Biochemist: What are the target and the starting design?

Structural biologist: The target is Streptomyces ribosomal protein L7/L12, possibly just one domain: MSDEESTDYYTLLCDDPSHEVMLVNCGPREMDVILAVRKVTGHSLWHSRVLARQAPVTLLGGLCAYRAQSAVAVLQSAGARAEWRQEPEPGEHTAPSH

The design is an 81-residue minibinder: MASRKSRRRRILAILRRRYNRLKRIFNIIDDMLEYLYRELAAVPPGSPRAIRLQAIINPLEERDRSVEIALDTLRRMMRAL

Structure prediction before any mutation:
Amino acid sequence: MSDEESTDYYTLLCDDPSHEVMLVNCGPREMDVILAVRKVTGHSLWHSRVLARQAPVTLLGGLCAYRAQSAVAVLQSAGARAEWRQEPEPGEHTAPSH
Amino acid sequence: MASRKSRRRRILAILRRRYNRLKRIFNIIDDMLEYLYRELAAVPPGSPRAIRLQAIINPLEERDRSVEIALDTLRRMMRAL
């Protein structure tokens, strides 16, 4: 029983849960938010505009906490209301995220 | 083309060059749309200028969408080689 818990390799594979980023609304600077959405998602400008206008909308998933916080910071600096949250942890549904 | 590997490499090189050229066009259209969206945001909705700007924007959006789809198709073709 305790032998399995001493395996550092196995512990590293069962790492922190994934996070998602949600755009709640664009606020008064819609174009700056659209550019921010393009920056954090990598989509085209027209696609980013479609997404931004669908707020509240999830923009990204499968992120570690640091990356989720960073994306929210970029969106907030553009004037958006944005949030990050832990994704629901599906015991057996968890796949390696890239 | 002498062999299957040699033909595959030549096809990949052609697809990659086409992808890179199309990506440059995509980025140019994206830059034009950014300028036009900013201009549109600066005028009253429904004004004559807003209507004229939207008439210019519409075909560029259509082209941007078409180019994005084409880039995705080229990406898939290159993966399949």

All structures and binding outcomes here come from computation, not measurement.

The binder's first helix sets F26 against target S44, D30 and E34 against target R38, and Y37 against target M31, L45 and R49. The binder's own R38 pairs with target D32. On its second helix, E61 pairs with target R49, D64 and R65 lean on target W46, and E68 hydrogen-bonds to target S44 and W46.

Biochemist: What does E68→D do to the binder in round one?

Structural biologist: Predicted affinity is lower, and no reliable pose emerges. Aspartate keeps the charge but is a carbon shorter, so it may not reach target S44 and W46.

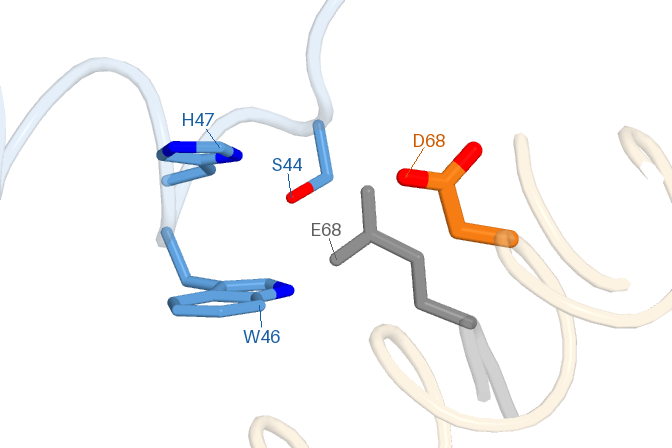
E68→D near target S44, W46 and H47, with the old side chain gray, the new one orange and the target's residues blue. In every panel, a dashed line is a polar contact in that particular model; only those that persist from model to model count as bonds in the text.

Biochemist: And E61→K?

Structural biologist: It is predicted to impair binding, leaving the placement uncertain. A positive side chain replaces the salt-bridge partner of target R49, which probably repels it.

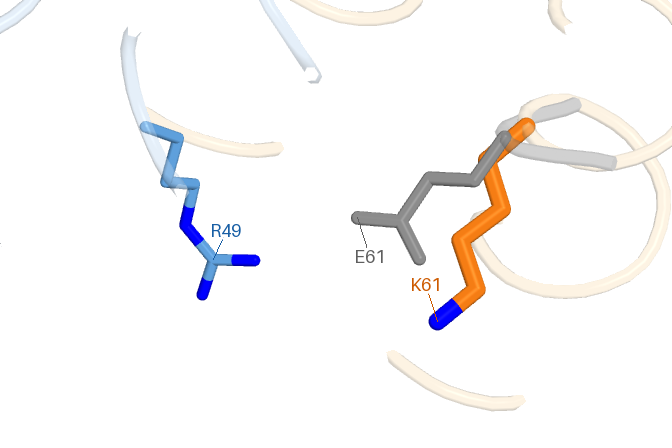
E61→K near target R49, laid onto the earlier pose.

Biochemist: What about R65→G?

Structural biologist: Predicted affinity is about the same. Glycine all but gives up the contact with target W46, suggesting that the arginine's packing adds little. The starting design remains the current lead.

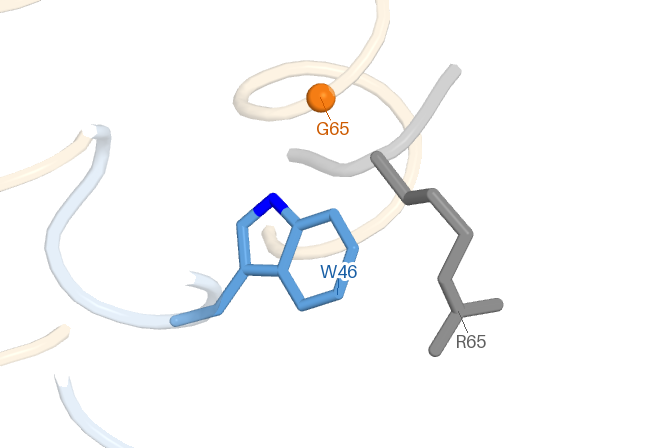
R65→G beside target W46.

Biochemist: How does E34→Q/E61→K fare?

Structural biologist: It gives a predicted loss, with no dependable pose. Binder E34 touches target L35 and pairs with target R38, and glutamine removes its charge. But E61→K is unfavorable alone, so glutamine's share is unclear.

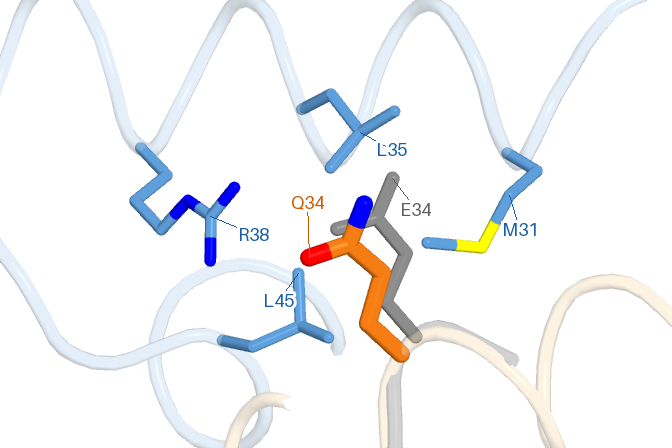
E34→Q near target M31, L35, R38 and L45, laid onto the earlier pose.

Biochemist: Next is Y37→I/E61→N.

Structural biologist: Predicted affinity is much lower, and the binder has no settled position. Isoleucine lacks the broad ring lying against target M31, L45 and R49, while asparagine cannot form a salt bridge with R49. Either could contribute.

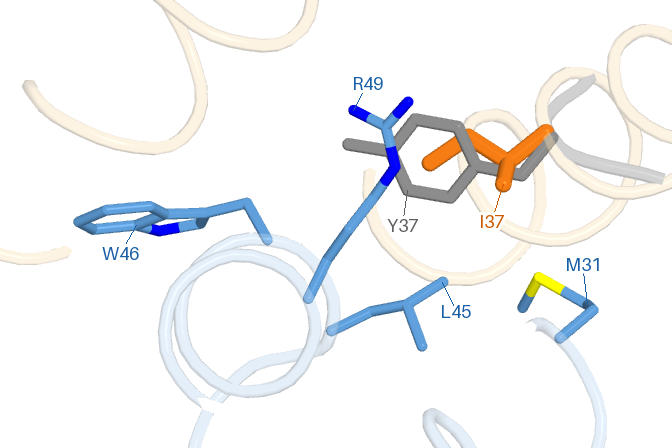
Y37→I near target M31, L45, W46 and R49, laid onto the earlier pose.

Biochemist: What happens with E68→G?

Structural biologist: It is computed to be unfavorable, without a trustworthy pose. Glycine has no side chain to offer target S44 and W46, and it may also loosen the helix.

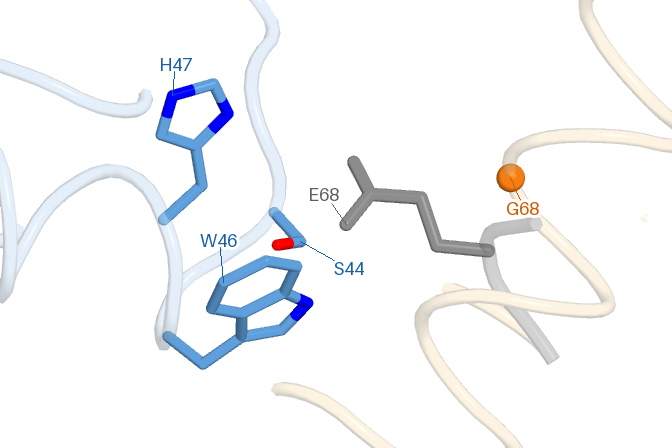
E68→G near target S44, W46 and H47.

Biochemist: And Y37→D?

Structural biologist: That is a predicted loss, with the docking unresolved. Aspartate might complement target R49, but it is small and charged, probably a poor cover for the greasy M31 and L45.

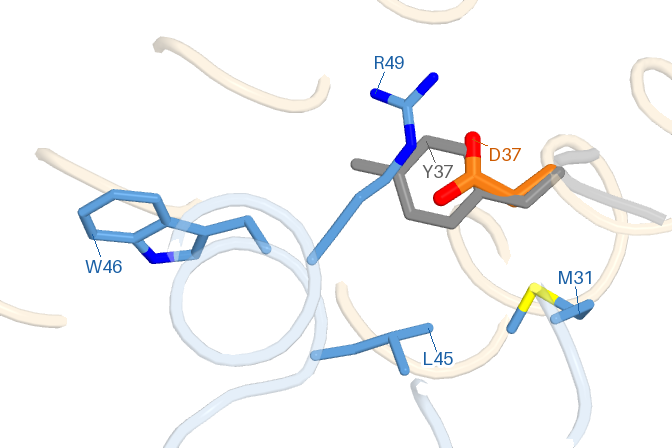
Y37→D near target M31, L45, W46 and R49, laid onto the earlier pose.

Biochemist: What comes of Y37→I/E68→D?

Structural biologist: The pair is predicted to impair binding severely, and yields no reliable pose. The drop exceeds that of E68→D alone, suggesting that removing the tyrosine ring adds its own cost.

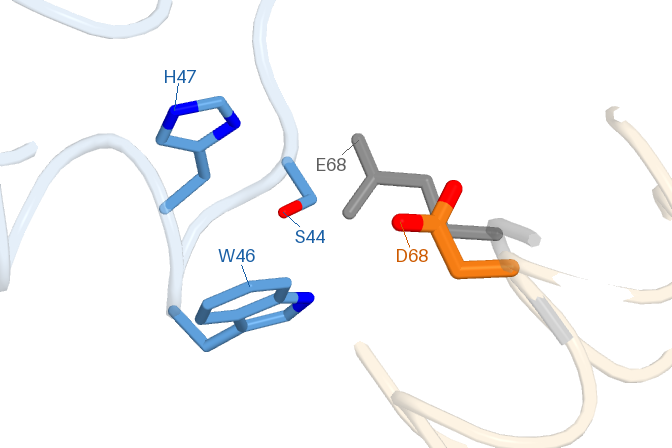
E68→D near target S44, W46 and H47, laid onto the earlier pose.

Biochemist: How about D30→E?

Structural biologist: Predicted affinity is much higher, and this becomes the current lead. Like aspartate, glutamate pairs with target R38, packs against target L45 and hydrogen-bonds to its backbone, but it also reaches target S44. The pose shifts, and binder E34 loses its salt bridge to target R38. The extra carbon plausibly lets the helix sit more comfortably.

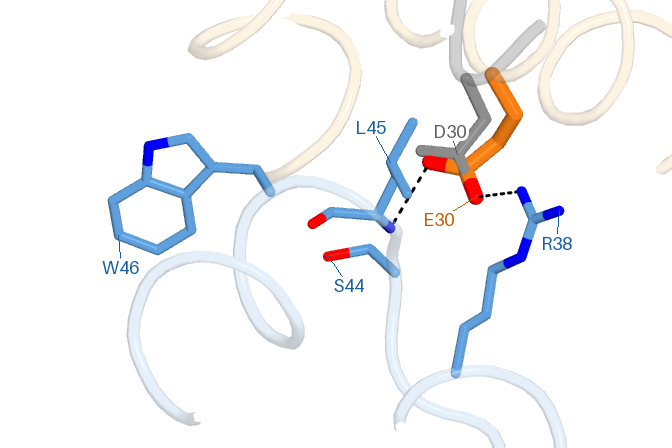
D30→E among target R38, S44, L45 and W46.

Biochemist: On that lead, what does E30→I/L40→Y do?

Structural biologist: It brings a large predicted loss and an uncertain pose. Isoleucine cannot make E30's salt bridge or side-chain hydrogen bond, and tyrosine adds bulk where binder L40 only grazes target R49. Their effects cannot be separated.

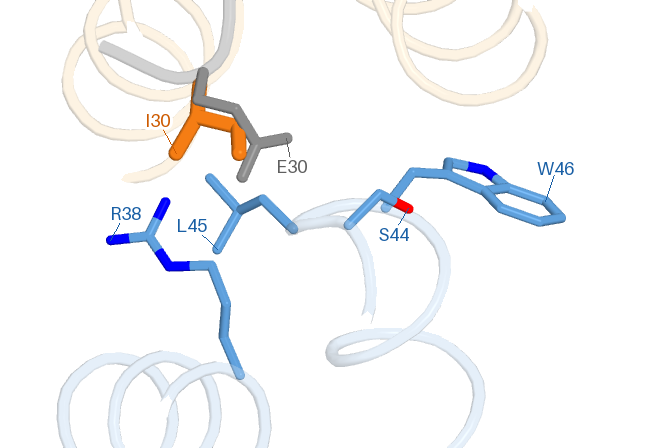
E30→I near target R38, S44, L45 and W46, laid onto the earlier pose.

Biochemist: And E30→I/E61→A?

Structural biologist: Predicted affinity is essentially unchanged, so the current lead stays. The binder repositions: I30 rests on target R38 and K39, while F26 gains contact with target G42 and R38, including a backbone hydrogen bond. A61 has no lasting contact, Y37 leaves target R49, and binder R38 leaves target M31 and D32. The new contacts apparently offset those lost.

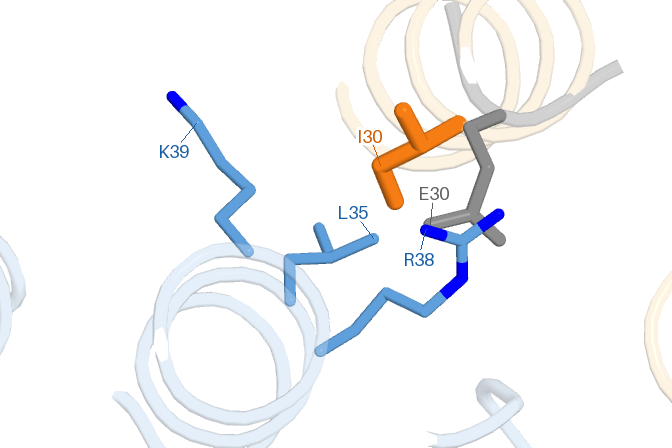
E30→I near target L35, R38 and K39, with the old binder laid onto the new pose.

Biochemist: What about E61→R?

Structural biologist: It is computed to be strongly unfavorable. In the current lead, E61 touches target W46 and pairs with target R49. Arginine keeps only the W46 contact and probably suffers from R49's like charge.

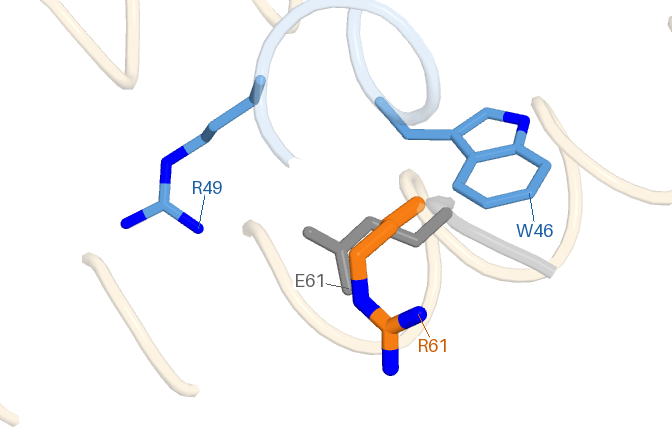
E61→R beside target W46 and R49.

Biochemist: How does F26→Y/R38→I turn out?

Structural biologist: Predicted affinity is lower. Y26 sits on target S44 as phenylalanine does, but I38 loses the salt bridge to target D32 and scarcely reaches target M31. Binder E34 regains its pairing with target R38. The arginine's removal looks the likelier cause, though neither swap is isolated.

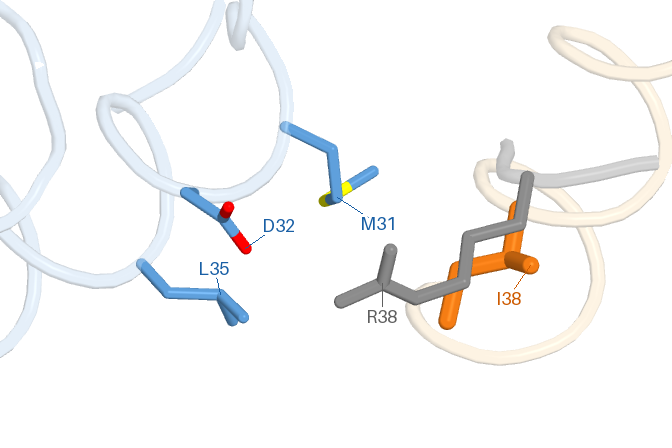
Binder R38→I near target M31, D32 and L35.

Biochemist: And Y37→R?

Structural biologist: It is predicted to impair binding greatly. Arginine still touches target M31 and R49, but loses L45 and puts a positive charge beside R49. Both changes probably hurt, despite binder E34 again pairing with target R38.

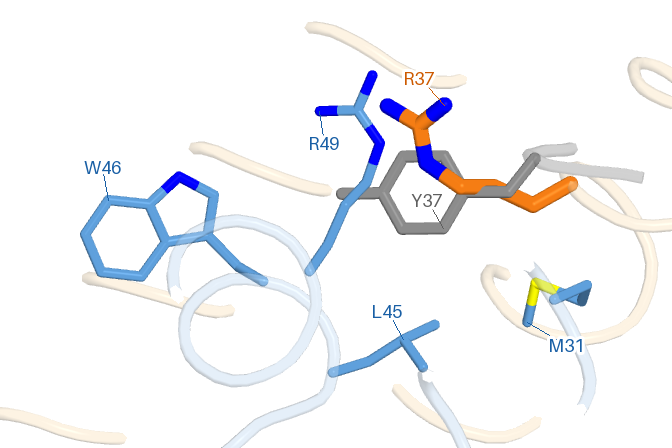
Y37→R among target M31, L45, W46 and R49.

Biochemist: What does N27→D do?

Structural biologist: It makes no appreciable difference to predicted affinity and is not kept. Neither side chain holds a steady contact with the target.

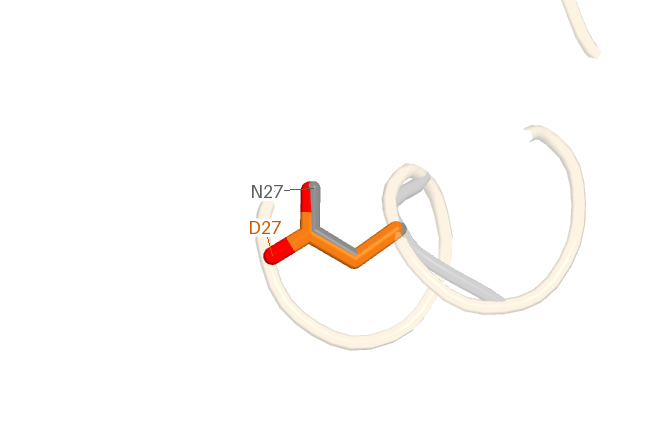
N27→D, with the old binder laid onto the new pose and no target residue close enough to draw.

Biochemist: What about E61→K on the current lead?

Structural biologist: The predicted loss is large. Lysine retains contact with target W46 but forfeits the salt bridge to R49. Since alanine is tolerated here alongside E30→I, the added positive charge may matter more than the missing bridge.

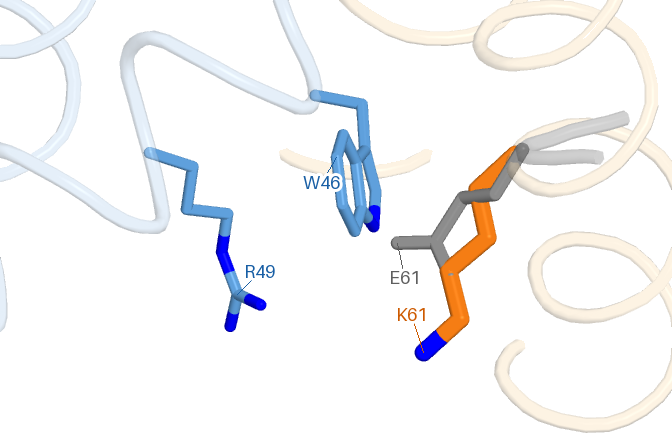
E61→K beside target W46 and R49.

Biochemist: And N27→D/E68→K?

Structural biologist: This is predicted to improve binding and becomes the current lead. In the preceding lead, E68 hydrogen-bonds to the side chain and backbone of target S44. K68 instead bonds to the backbone of target G42 and lies against H43 and S44. Binder D64 gains a hydrogen bond to S44, while E61 loses its bridge to target R49.

D27 still has no steady contact and is neutral alone, so lysine probably drives the gain. Its long chain can bring an amine to a backbone carbonyl in that loop.

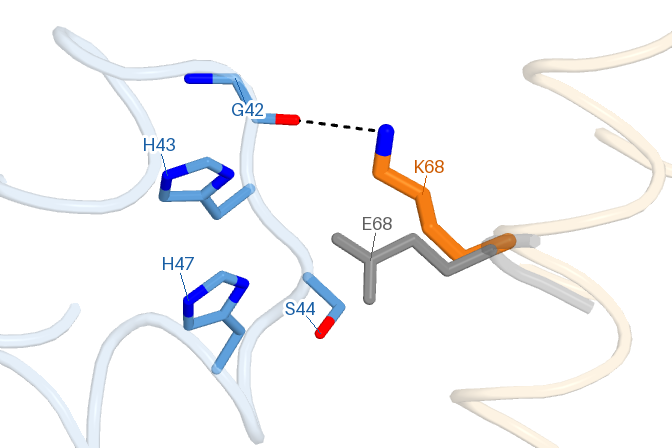
E68→K beside target G42, H43, S44 and H47.

Biochemist: Which design is best overall?

Structural biologist: The one carrying N27→D/D30→E/E68→K, with a confidently modelled interface and much higher predicted affinity than the start: MASRKSRRRRILAILRRRYNRLKRIFDIIEDMLEYLYRELAAVPPGSPRAIRLQAIINPLEERDRSVKIALDTLRRMMRAL

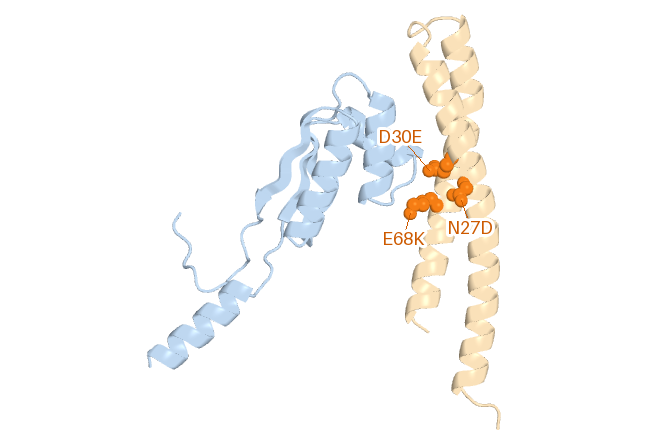
The final complex, with the target pale blue, the binder pale orange and the side chains that differ from the start as orange spheres.

Biochemist: So what does this target want from a binder?

Structural biologist: The predictions favor glutamate at binder position 30, reaching target R38, S44 and L45, and tyrosine's broad ring at 37, covering target M31, L45 and R49. At 68 they favor a long polar side chain, with lysine meeting the target's G42–S44 loop and binder D64 bonding to S44. Arginine at binder 38, opposite target D32, seems worth keeping, while 27 and 65 tolerate the swaps tried.

They disfavor short side chains at 68, smaller or charged replacements at 37, and positive charge at 37 or 61, close to target R49. Glutamate suits 61, even though the best design does without its salt bridge.